# Designing a nanobody against a Streptomyces sigma factor domain

The starting design is a 113-residue nanobody with no reliably predicted position on its target, the RNA polymerase sigma factor 70 region 4 type 2 domain-containing protein from Streptomyces. All structures and outcomes here are computed, and none has been confirmed by experiment.

Target sequence: MRNESRYIQYARARSLAPGAARGVVDSVLRALVDDWPRIIMSDRPASEAWRILTRRVAAARNSPPFRDDRGTDAVHRALEGQEADVFLLRYRMSLSLEETADLMGLEVPAVTVALRKGMSDLLDPQ

Starting nanobody: EVQLVESGGGVVQPGGSLRLSCVASRIDYNIQIAAWYRQTPGNQRDWLATIFDDGSTNYADSVKGRFTVSRDNAKNTVYLQMNSLRPEDTALYYCRDVLTGYWGQGTLVTVSS

Backbone model:
């Protein structure tokens, strides 16, 4: 819930319009409040929150009129899942390794591994 | 859409130098992570160098020490300084924004005596 502005930035970086980004993030925050006892008792509460956000952003991204793939989400075209999100947070949102790890509910070494693997994939000229 | 545009290619003697430039076709597009590649006929494009938005760099062993990638964020331009050129450096050179996947059309470098 302290991460609202970063959630909105993520939704906007995934090409949602401002109103759609706000609406999705509001729905995520309501879901977190409603399920808070389970989430806080989990091994990684931030990872649970991140999973809810990414699923709802992806669902909204696939709805008309948001099915425009013209370069605004090329990272998610070239990379899968966690690797794509790490790149987006690190390079589109300029978060540090620690900030990226904290927001996604990961350890910093896992972020570093995802960046290395994703860079190898992105550099392949295909 | 966006097109990257390379320039600065040409013919140079062995031991010579060239500086390549890469710009975006739209002023509202910022190059995020840039990489340089080269391609000879009948071969795949080879990665040469990457420059990140914070200015950090990484190089292929084949060009380390001879090529330097740099950027001028105020001009939204990425450069490849090529020194001590050899005939085997003859290739079509490409710029790519790694995060968006956009390529340039290439600039030809010919190194011959």
């Amino acid at each position: 819930m302290r991460n609202e502005s970063r959630y909105i930035q993520y939704a906007r970086a995934r090409s949602l319009a401002p109103g759609a980004a706000r609406g999705v993030v509001d729905s995520v925050l309501r879901a977190l409040v409603d399920d808070w006892p389970r989430i806080i008792m989990s091994d990684r509460p931030a990872s649970e929150a991140w999973r809810i956000l990414t699923r709802r952003v992806a669902a909204a991204r696939n709805s008309p009129p948001f099915r425009d793939d013209r370069g605004t989400d090329a990272v998610h075209r070239a990379l899968e899942g966690q690797e794509a999100d790490v790149f987006l947070l690190r390079y589109r949102m300029s978060l540090s390794l620690e900030e990226t790890a904290d927001l996604m509910g990961l350890e910093v070494p896992a972020v570093t591994v995802a960046l290395r693997k994703g860079m190898s994939d992105l550099l392949d000229p295909q | 859409e966006v097109q990257l545009v390379e320039s600065g290619g040409g013919v140079v003697q062995p031991g010579g130098s060239l500086r390549l430039s890469c710009v975006a076709s739209r002023i509202d597009y910022n190059i995020q992570i840039a990489a340089w590649y080269r391609q000879t006929p009948g071969n795949q494009r080879d990665w040469l160098a990457t420059i990140f938005d914070d200015g950090s760099t990484n190089y292929a062993d084949s060009v380390k020490g001879r090529f330097t990638v740099s950027r001028d964020n105020a001009k939204n331009t990425v450069y490849l300084q090529m020194n001590s050129l050899r005939p085997e450096d003859t290739a079509l050179y490409y710029c790519r924004d790694v995060l968006t996947g956009y390529w340039g059309q290439g600039t030809l470098v010919t190194v011959s005596s």

Residues are numbered sequentially along each chain, without an antibody numbering scheme. Each mutant is made from, and compared with, the best design so far, called the baseline.

## Arg96 to Ile

The binder's Arg96, in CDR3, has no contacts that can be assigned yet. Is a colleague right to think that Arg96 to Ile weakens binding?

Yes, predicted binding is weaker, and the mutation is dropped. Neither design settles into a dependable pose, so contacts cannot explain the difference.

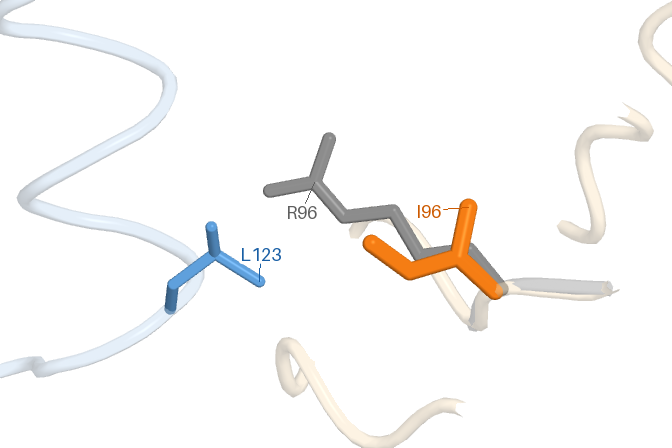
Arg96 to Ile near target Leu123, with the old binder overlaid on the new pose, the old side chain gray, the new one orange and target residues blue. In every panel, a dashed line is a polar contact in that particular model; the text counts only contacts that most of the models share.

## Phe52 to Glu

The binder's Phe52, in CDR2, also has no known partner. Does Phe52 to Glu do anything to binding?

Yes, it greatly strengthens predicted binding, and this mutant becomes the baseline. A defined pose emerges, with Glu52 resting against the target's Tyr91 and hydrogen bonding to it. A carboxylate can accept a bond from a tyrosine hydroxyl, which phenylalanine cannot, and this may help fix the orientation.

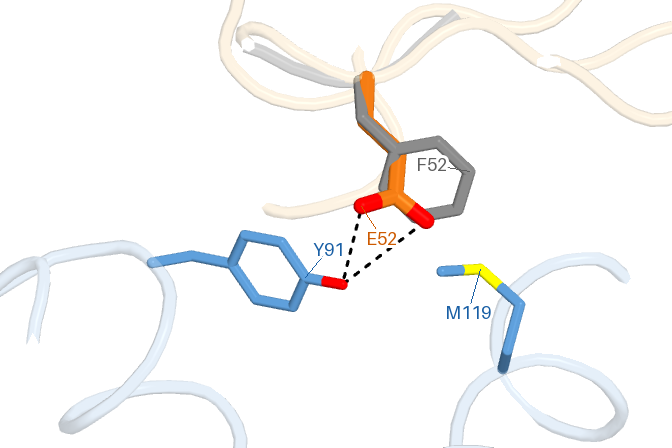
Phe52 to Glu, with target Tyr91 and Met119.

## Arg96 to Ala

In this pose, the binder's Arg96 hydrogen bonds to the backbone of target Leu122 and Asp124. What does Arg96 to Ala do?

It severely impairs predicted binding and is discarded. The pose becomes uncertain again. Arginine probably anchors the binder by reaching backbone carbonyls where the target's helix ends, and alanine's methyl group has neither the length nor the hydrogen bond donors.

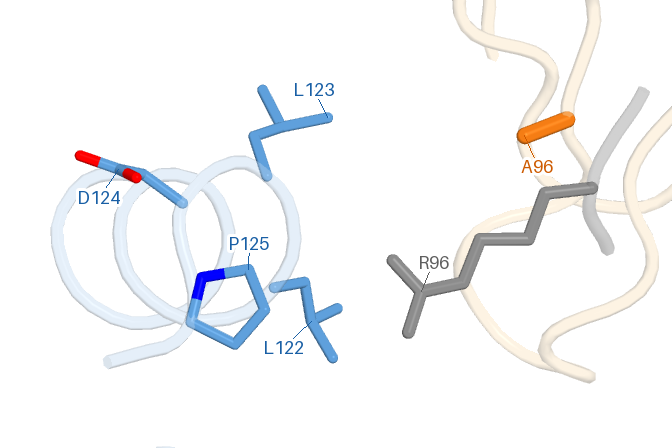
Arg96 to Ala, with target Leu122, Leu123, Asp124 and Pro125.

## Gln32 to Met and Val98 to Ile

The binder's Gln32, in CDR1, hydrogen bonds to the backbone of target Tyr91, while Val98, in CDR3, lies against target Leu122 and Leu123. Is it true that Gln32 to Met together with Val98 to Ile makes a poorer binder?

No, the double mutant is predicted to bind more strongly, and both mutations are kept. Met32 trades the hydrogen bond for packing on Tyr91, and Ile98 keeps the leucine contacts. The binder's Leu99 gains contact with target Arg92 and loses it with Val75. Fuller hydrophobic packing may be the reason, but neither mutation can be credited alone.

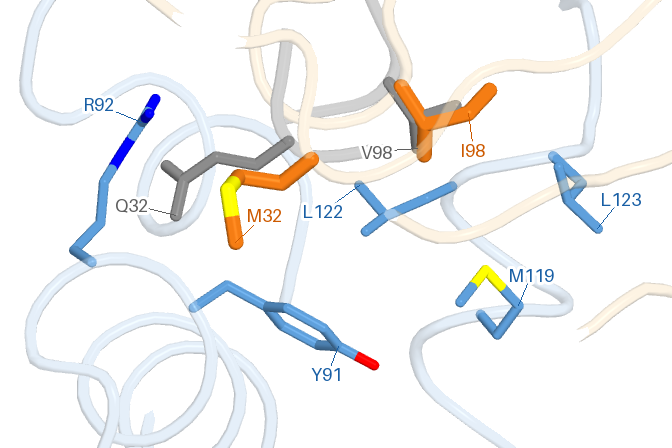
Gln32 to Met and Val98 to Ile, with target Tyr91, Arg92, Met119, Leu122 and Leu123.

## Arg96 to Ile on the current baseline

The binder's Arg96 now hydrogen bonds to the backbone of target Leu122. Does Arg96 to Ile make a difference in this setting?

Yes, modelled binding is far weaker, so Arg96 stays. The mutant has no reliable pose. Isoleucine is bulkier than alanine but equally unable to donate a side-chain hydrogen bond, suggesting that hydrophobic bulk cannot replace the polar anchor.

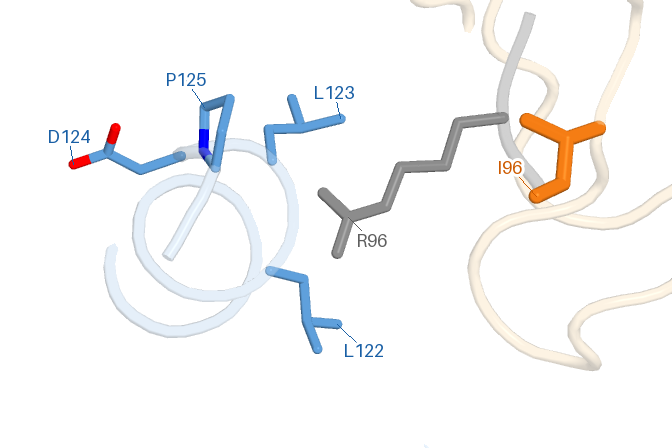
Arg96 to Ile, with target Leu122, Leu123, Asp124 and Pro125.

## Leu99 to Phe

The binder's Leu99, in CDR3, nestles against target Tyr91 and Arg92. How does Leu99 to Phe affect binding?

It lowers predicted affinity and is set aside. Phe99 keeps those partners and also reaches target Val75 and Leu88, so lost contacts are not the explanation. The rigid ring may simply fit less comfortably.

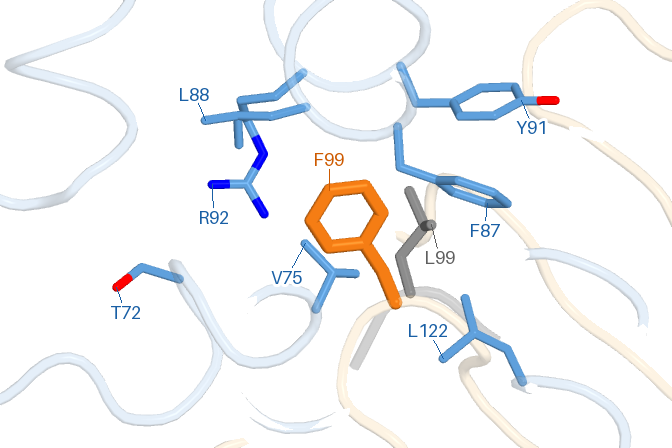
Leu99 to Phe, with target Thr72, Val75, Phe87, Leu88, Tyr91, Arg92 and Leu122.

## Thr100 to Asp

The binder's Thr100, in CDR3, only grazes target Ala74 and Arg92. A colleague expects Thr100 to Asp to weaken binding; does it?

No, predicted binding improves, and this mutant is the new baseline. Asp100 forms a salt bridge with Arg92, a charge pairing that likely drives the gain. Elsewhere, the binder's Arg96 adds a hydrogen bond to the backbone of target Leu123, and Leu99 regains target Val75.

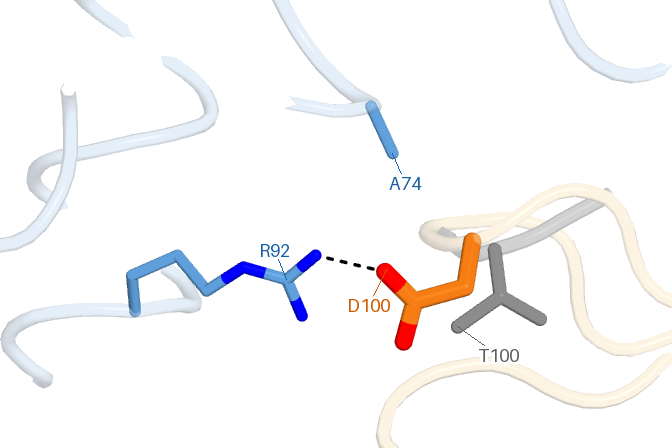
Thr100 to Asp, with target Ala74 and Arg92.

## Ile33 to Tyr

The binder's Ile33, in CDR1, sits against target Tyr91 and Met119. Does Ile33 to Tyr change binding at all?

Yes, it sharply weakens predicted binding and is not kept. The binder no longer has a well-defined placement. A long ring with a polar tip may be too much for a hydrophobic spot that accommodates isoleucine.

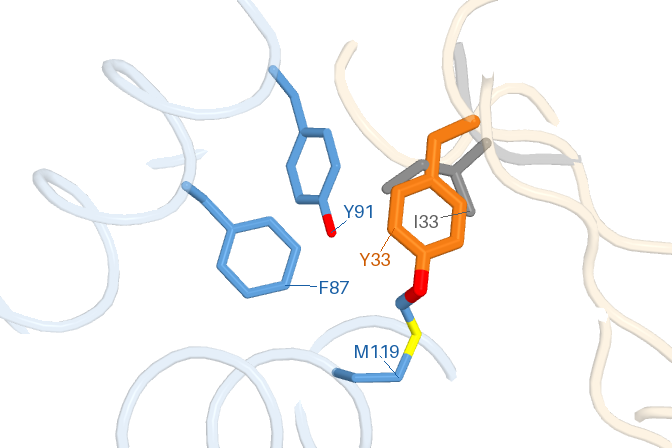
Ile33 to Tyr, with target Phe87, Tyr91 and Met119.

## Arg96 to Val

The binder's Arg96 hydrogen bonds to the backbone of target Leu122 and Leu123. What is the effect of Arg96 to Val?

It impairs computed binding, and the baseline stands. Val96 makes no lasting contact with the target, and the binder's framework residues Tyr37, Arg45 and Trp103 all lose their packing on target Pro125. Arginine's bonds may therefore also hold the target's tail against the framework.

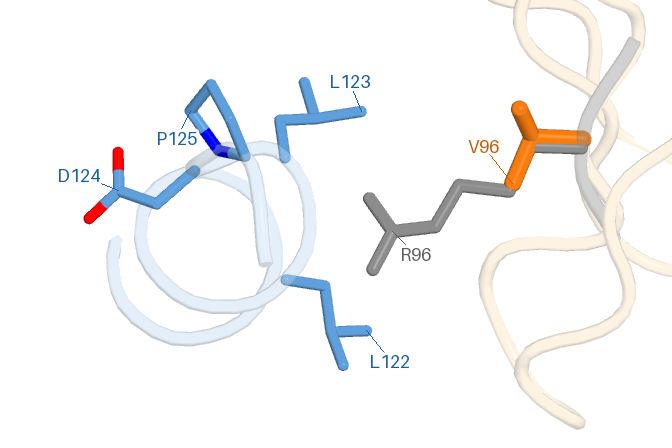
Arg96 to Val, with target Leu122, Leu123, Asp124 and Pro125.

## Leu99 to Ile

The binder's Leu99 now touches target Val75, Tyr91 and Arg92. Is it true that the Leu99 to Ile mutant binds more poorly?

Yes, by prediction it does, so leucine remains. Ile99 has the same partners, leaving no explanation in the contacts. Isoleucine branches closer to the backbone, which might suit this loop less well.

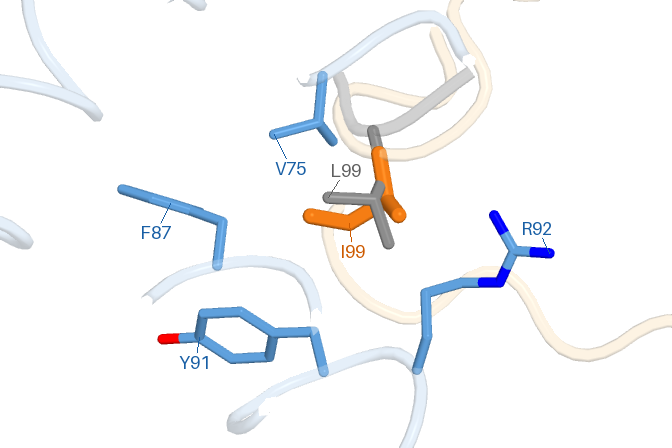
Leu99 to Ile, with target Val75, Phe87, Tyr91 and Arg92.

## Asp100 to Lys

The binder's Asp100 forms a salt bridge with target Arg92. Does Asp100 to Lys matter for binding?

Yes, it weakens predicted binding and is dropped. Lys100 puts a positive charge beside Arg92, probably turning attraction into repulsion. The binder's Leu99 also loses contact with that arginine.

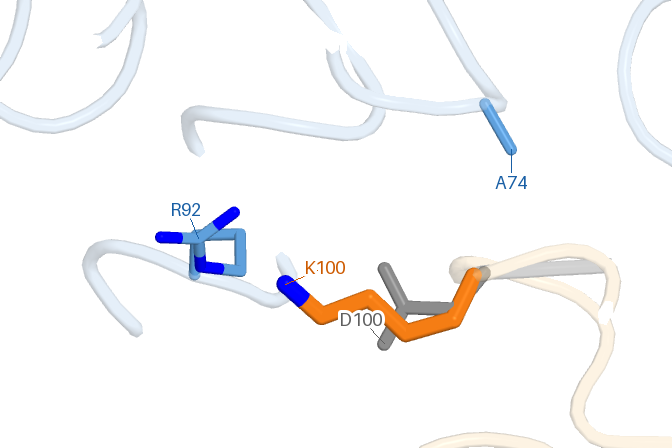
Asp100 to Lys, with target Ala74 and Arg92.

## Ile33 to Leu and Asp100 to Thr

The binder's Ile33 contacts target Tyr91 and Met119, and Asp100 pairs with target Arg92. What do Ile33 to Leu and Asp100 to Thr do together?

They reduce predicted affinity, and neither is carried forward. Leu33 keeps its partners and adds target Phe87, while Thr100 merely brushes target Gly71, Ala74 and Arg92. The salt bridge is gone, along with the binder's Arg96 bond to Leu123 and its Leu99 contact with Val75. The earlier comparison of threonine with aspartate suggests that position 100 contributes, but Leu33's own effect is unknown.

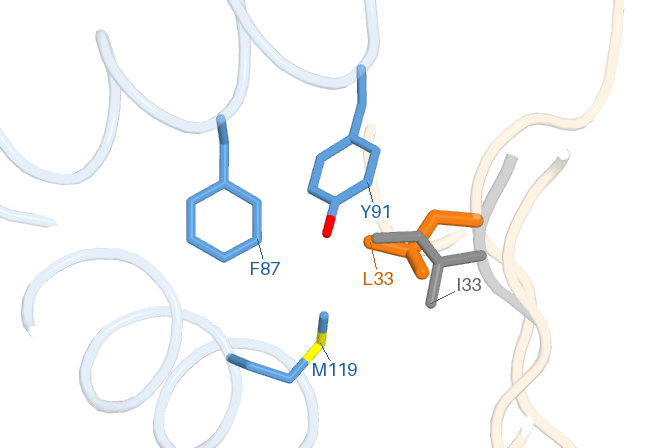
Ile33 to Leu, with target Phe87, Tyr91 and Met119.

## Leu99 to Phe alongside Asp100

With Asp100 beside it, the binder's Leu99 lies against target Val75, Tyr91 and Arg92. Would a colleague be right that Leu99 to Phe binds more poorly here?

Yes, modelled binding is weaker, and the baseline is unchanged. Phe99 additionally reaches target Phe87 and Leu88, and the binder's Ile33 picks up Phe87. Wider contact again brings no benefit, which hints that leucine's shape matters more than added size.

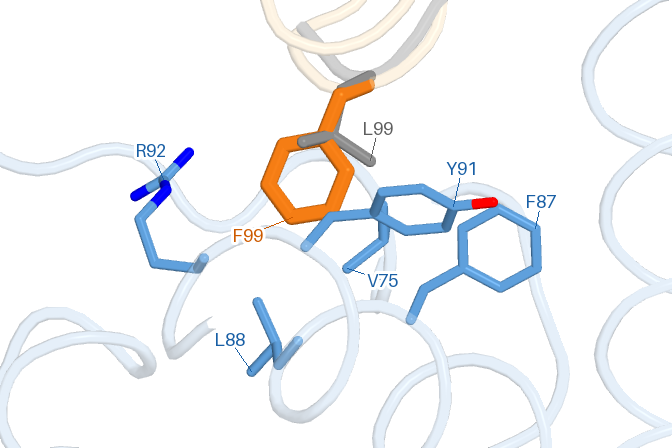
Leu99 to Phe, with target Val75, Phe87, Leu88, Tyr91 and Arg92.

## Met32 to Phe

The binder's Met32 rests on target Tyr91. Does Met32 to Phe have any effect on binding?

Yes, predicted binding falls, so methionine stays. Phe32 only skims Tyr91 and Arg92, while the binder's Arg45 loses target Pro125 and its Leu99 loses target Val75. Flexible methionine may mould itself to the tyrosine in a way a stiff ring cannot.

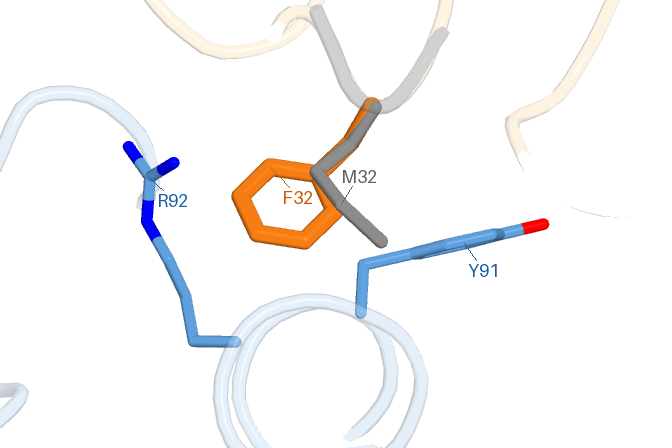
Met32 to Phe, with target Tyr91 and Arg92.

## Thr50 to Gly

The binder's Thr50, in CDR2, lightly touches target Leu123. What does Thr50 to Gly do to binding?

It impairs predicted binding and is discarded. Gly50 has no consistent target contact. So small a loss says little about the cause, though glycine could leave a gap or loosen the strand leading to Glu52.

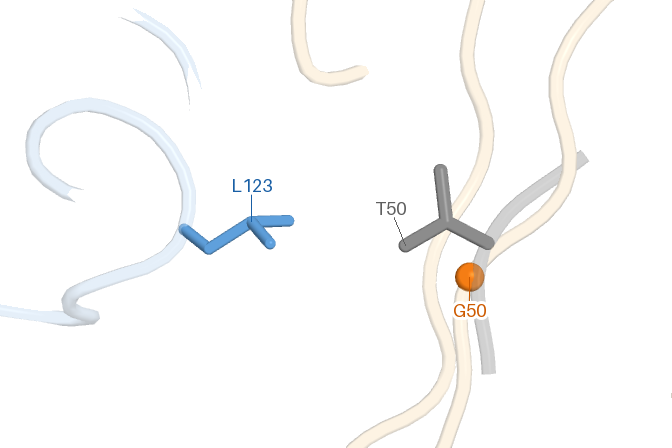
Thr50 to Gly, with target Leu123.

## Asp100 to Gly

The binder's Asp100 still holds its salt bridge to target Arg92. Is it true that Asp100 to Gly gives a poorer binder?

Yes, expected affinity drops, and aspartate is retained. Gly100 makes only glancing contact with target Ala74 and Arg92. Threonine, lysine and glycine all fall short of aspartate, pointing to negative charge as the useful feature.

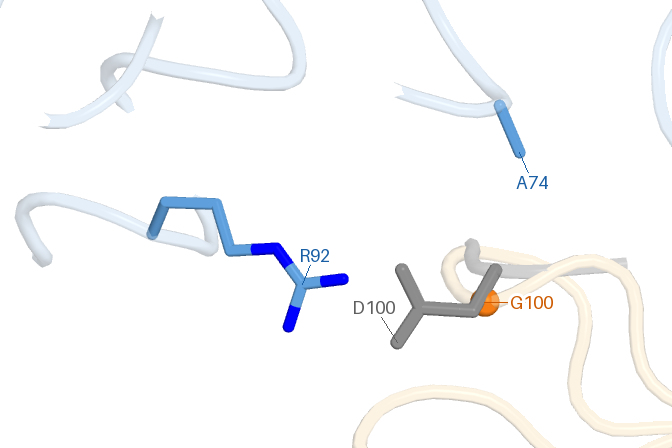
Asp100 to Gly, with target Ala74 and Arg92.

## What the target wants from a binder

The best design carries Gln32 to Met, Phe52 to Glu, Val98 to Ile and Thr100 to Asp. It has a confidently modelled interface and is predicted to bind far better than the starting nanobody.

Final nanobody: EVQLVESGGGVVQPGGSLRLSCVASRIDYNIMIAAWYRQTPGNQRDWLATIEDDGSTNYADSVKGRFTVSRDNAKNTVYLQMNSLRPEDTALYYCRDILDGYWGQGTLVTVSS

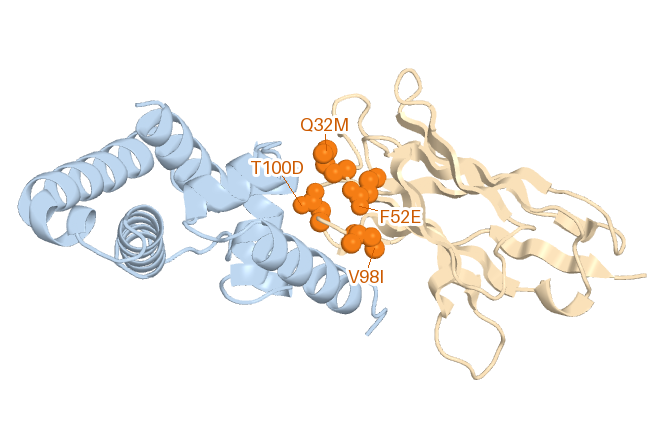
The final complex, with the target pale blue, the binder pale orange and side chains that differ from the start as orange spheres.

The predictions favor a hydrophobic interface held by well-placed polar groups. In the binder, these are glutamate at 52 for a hydrogen bond to target Tyr91, arginine at 96 for the backbone of target Leu122 and Leu123, and aspartate at 100 opposite target Arg92.

For packing, they favor medium-sized, nonaromatic side chains in the loops: Met32 on target Tyr91, Ile33 on Tyr91 and Met119, Ile98 on Leu122 and Leu123, and Leu99 on Val75, Tyr91 and Arg92. The binder's framework completes the site, with Trp47 against target Leu123, Tyr37 bonded to that residue's backbone, and Tyr37, Arg45 and Trp103 around target Pro125.

The predictions argue against aromatic rings at binder positions 32, 33 and 99, isoleucine at 99, nonpolar residues at 96, glycine at 50, and a neutral or positive residue at 100.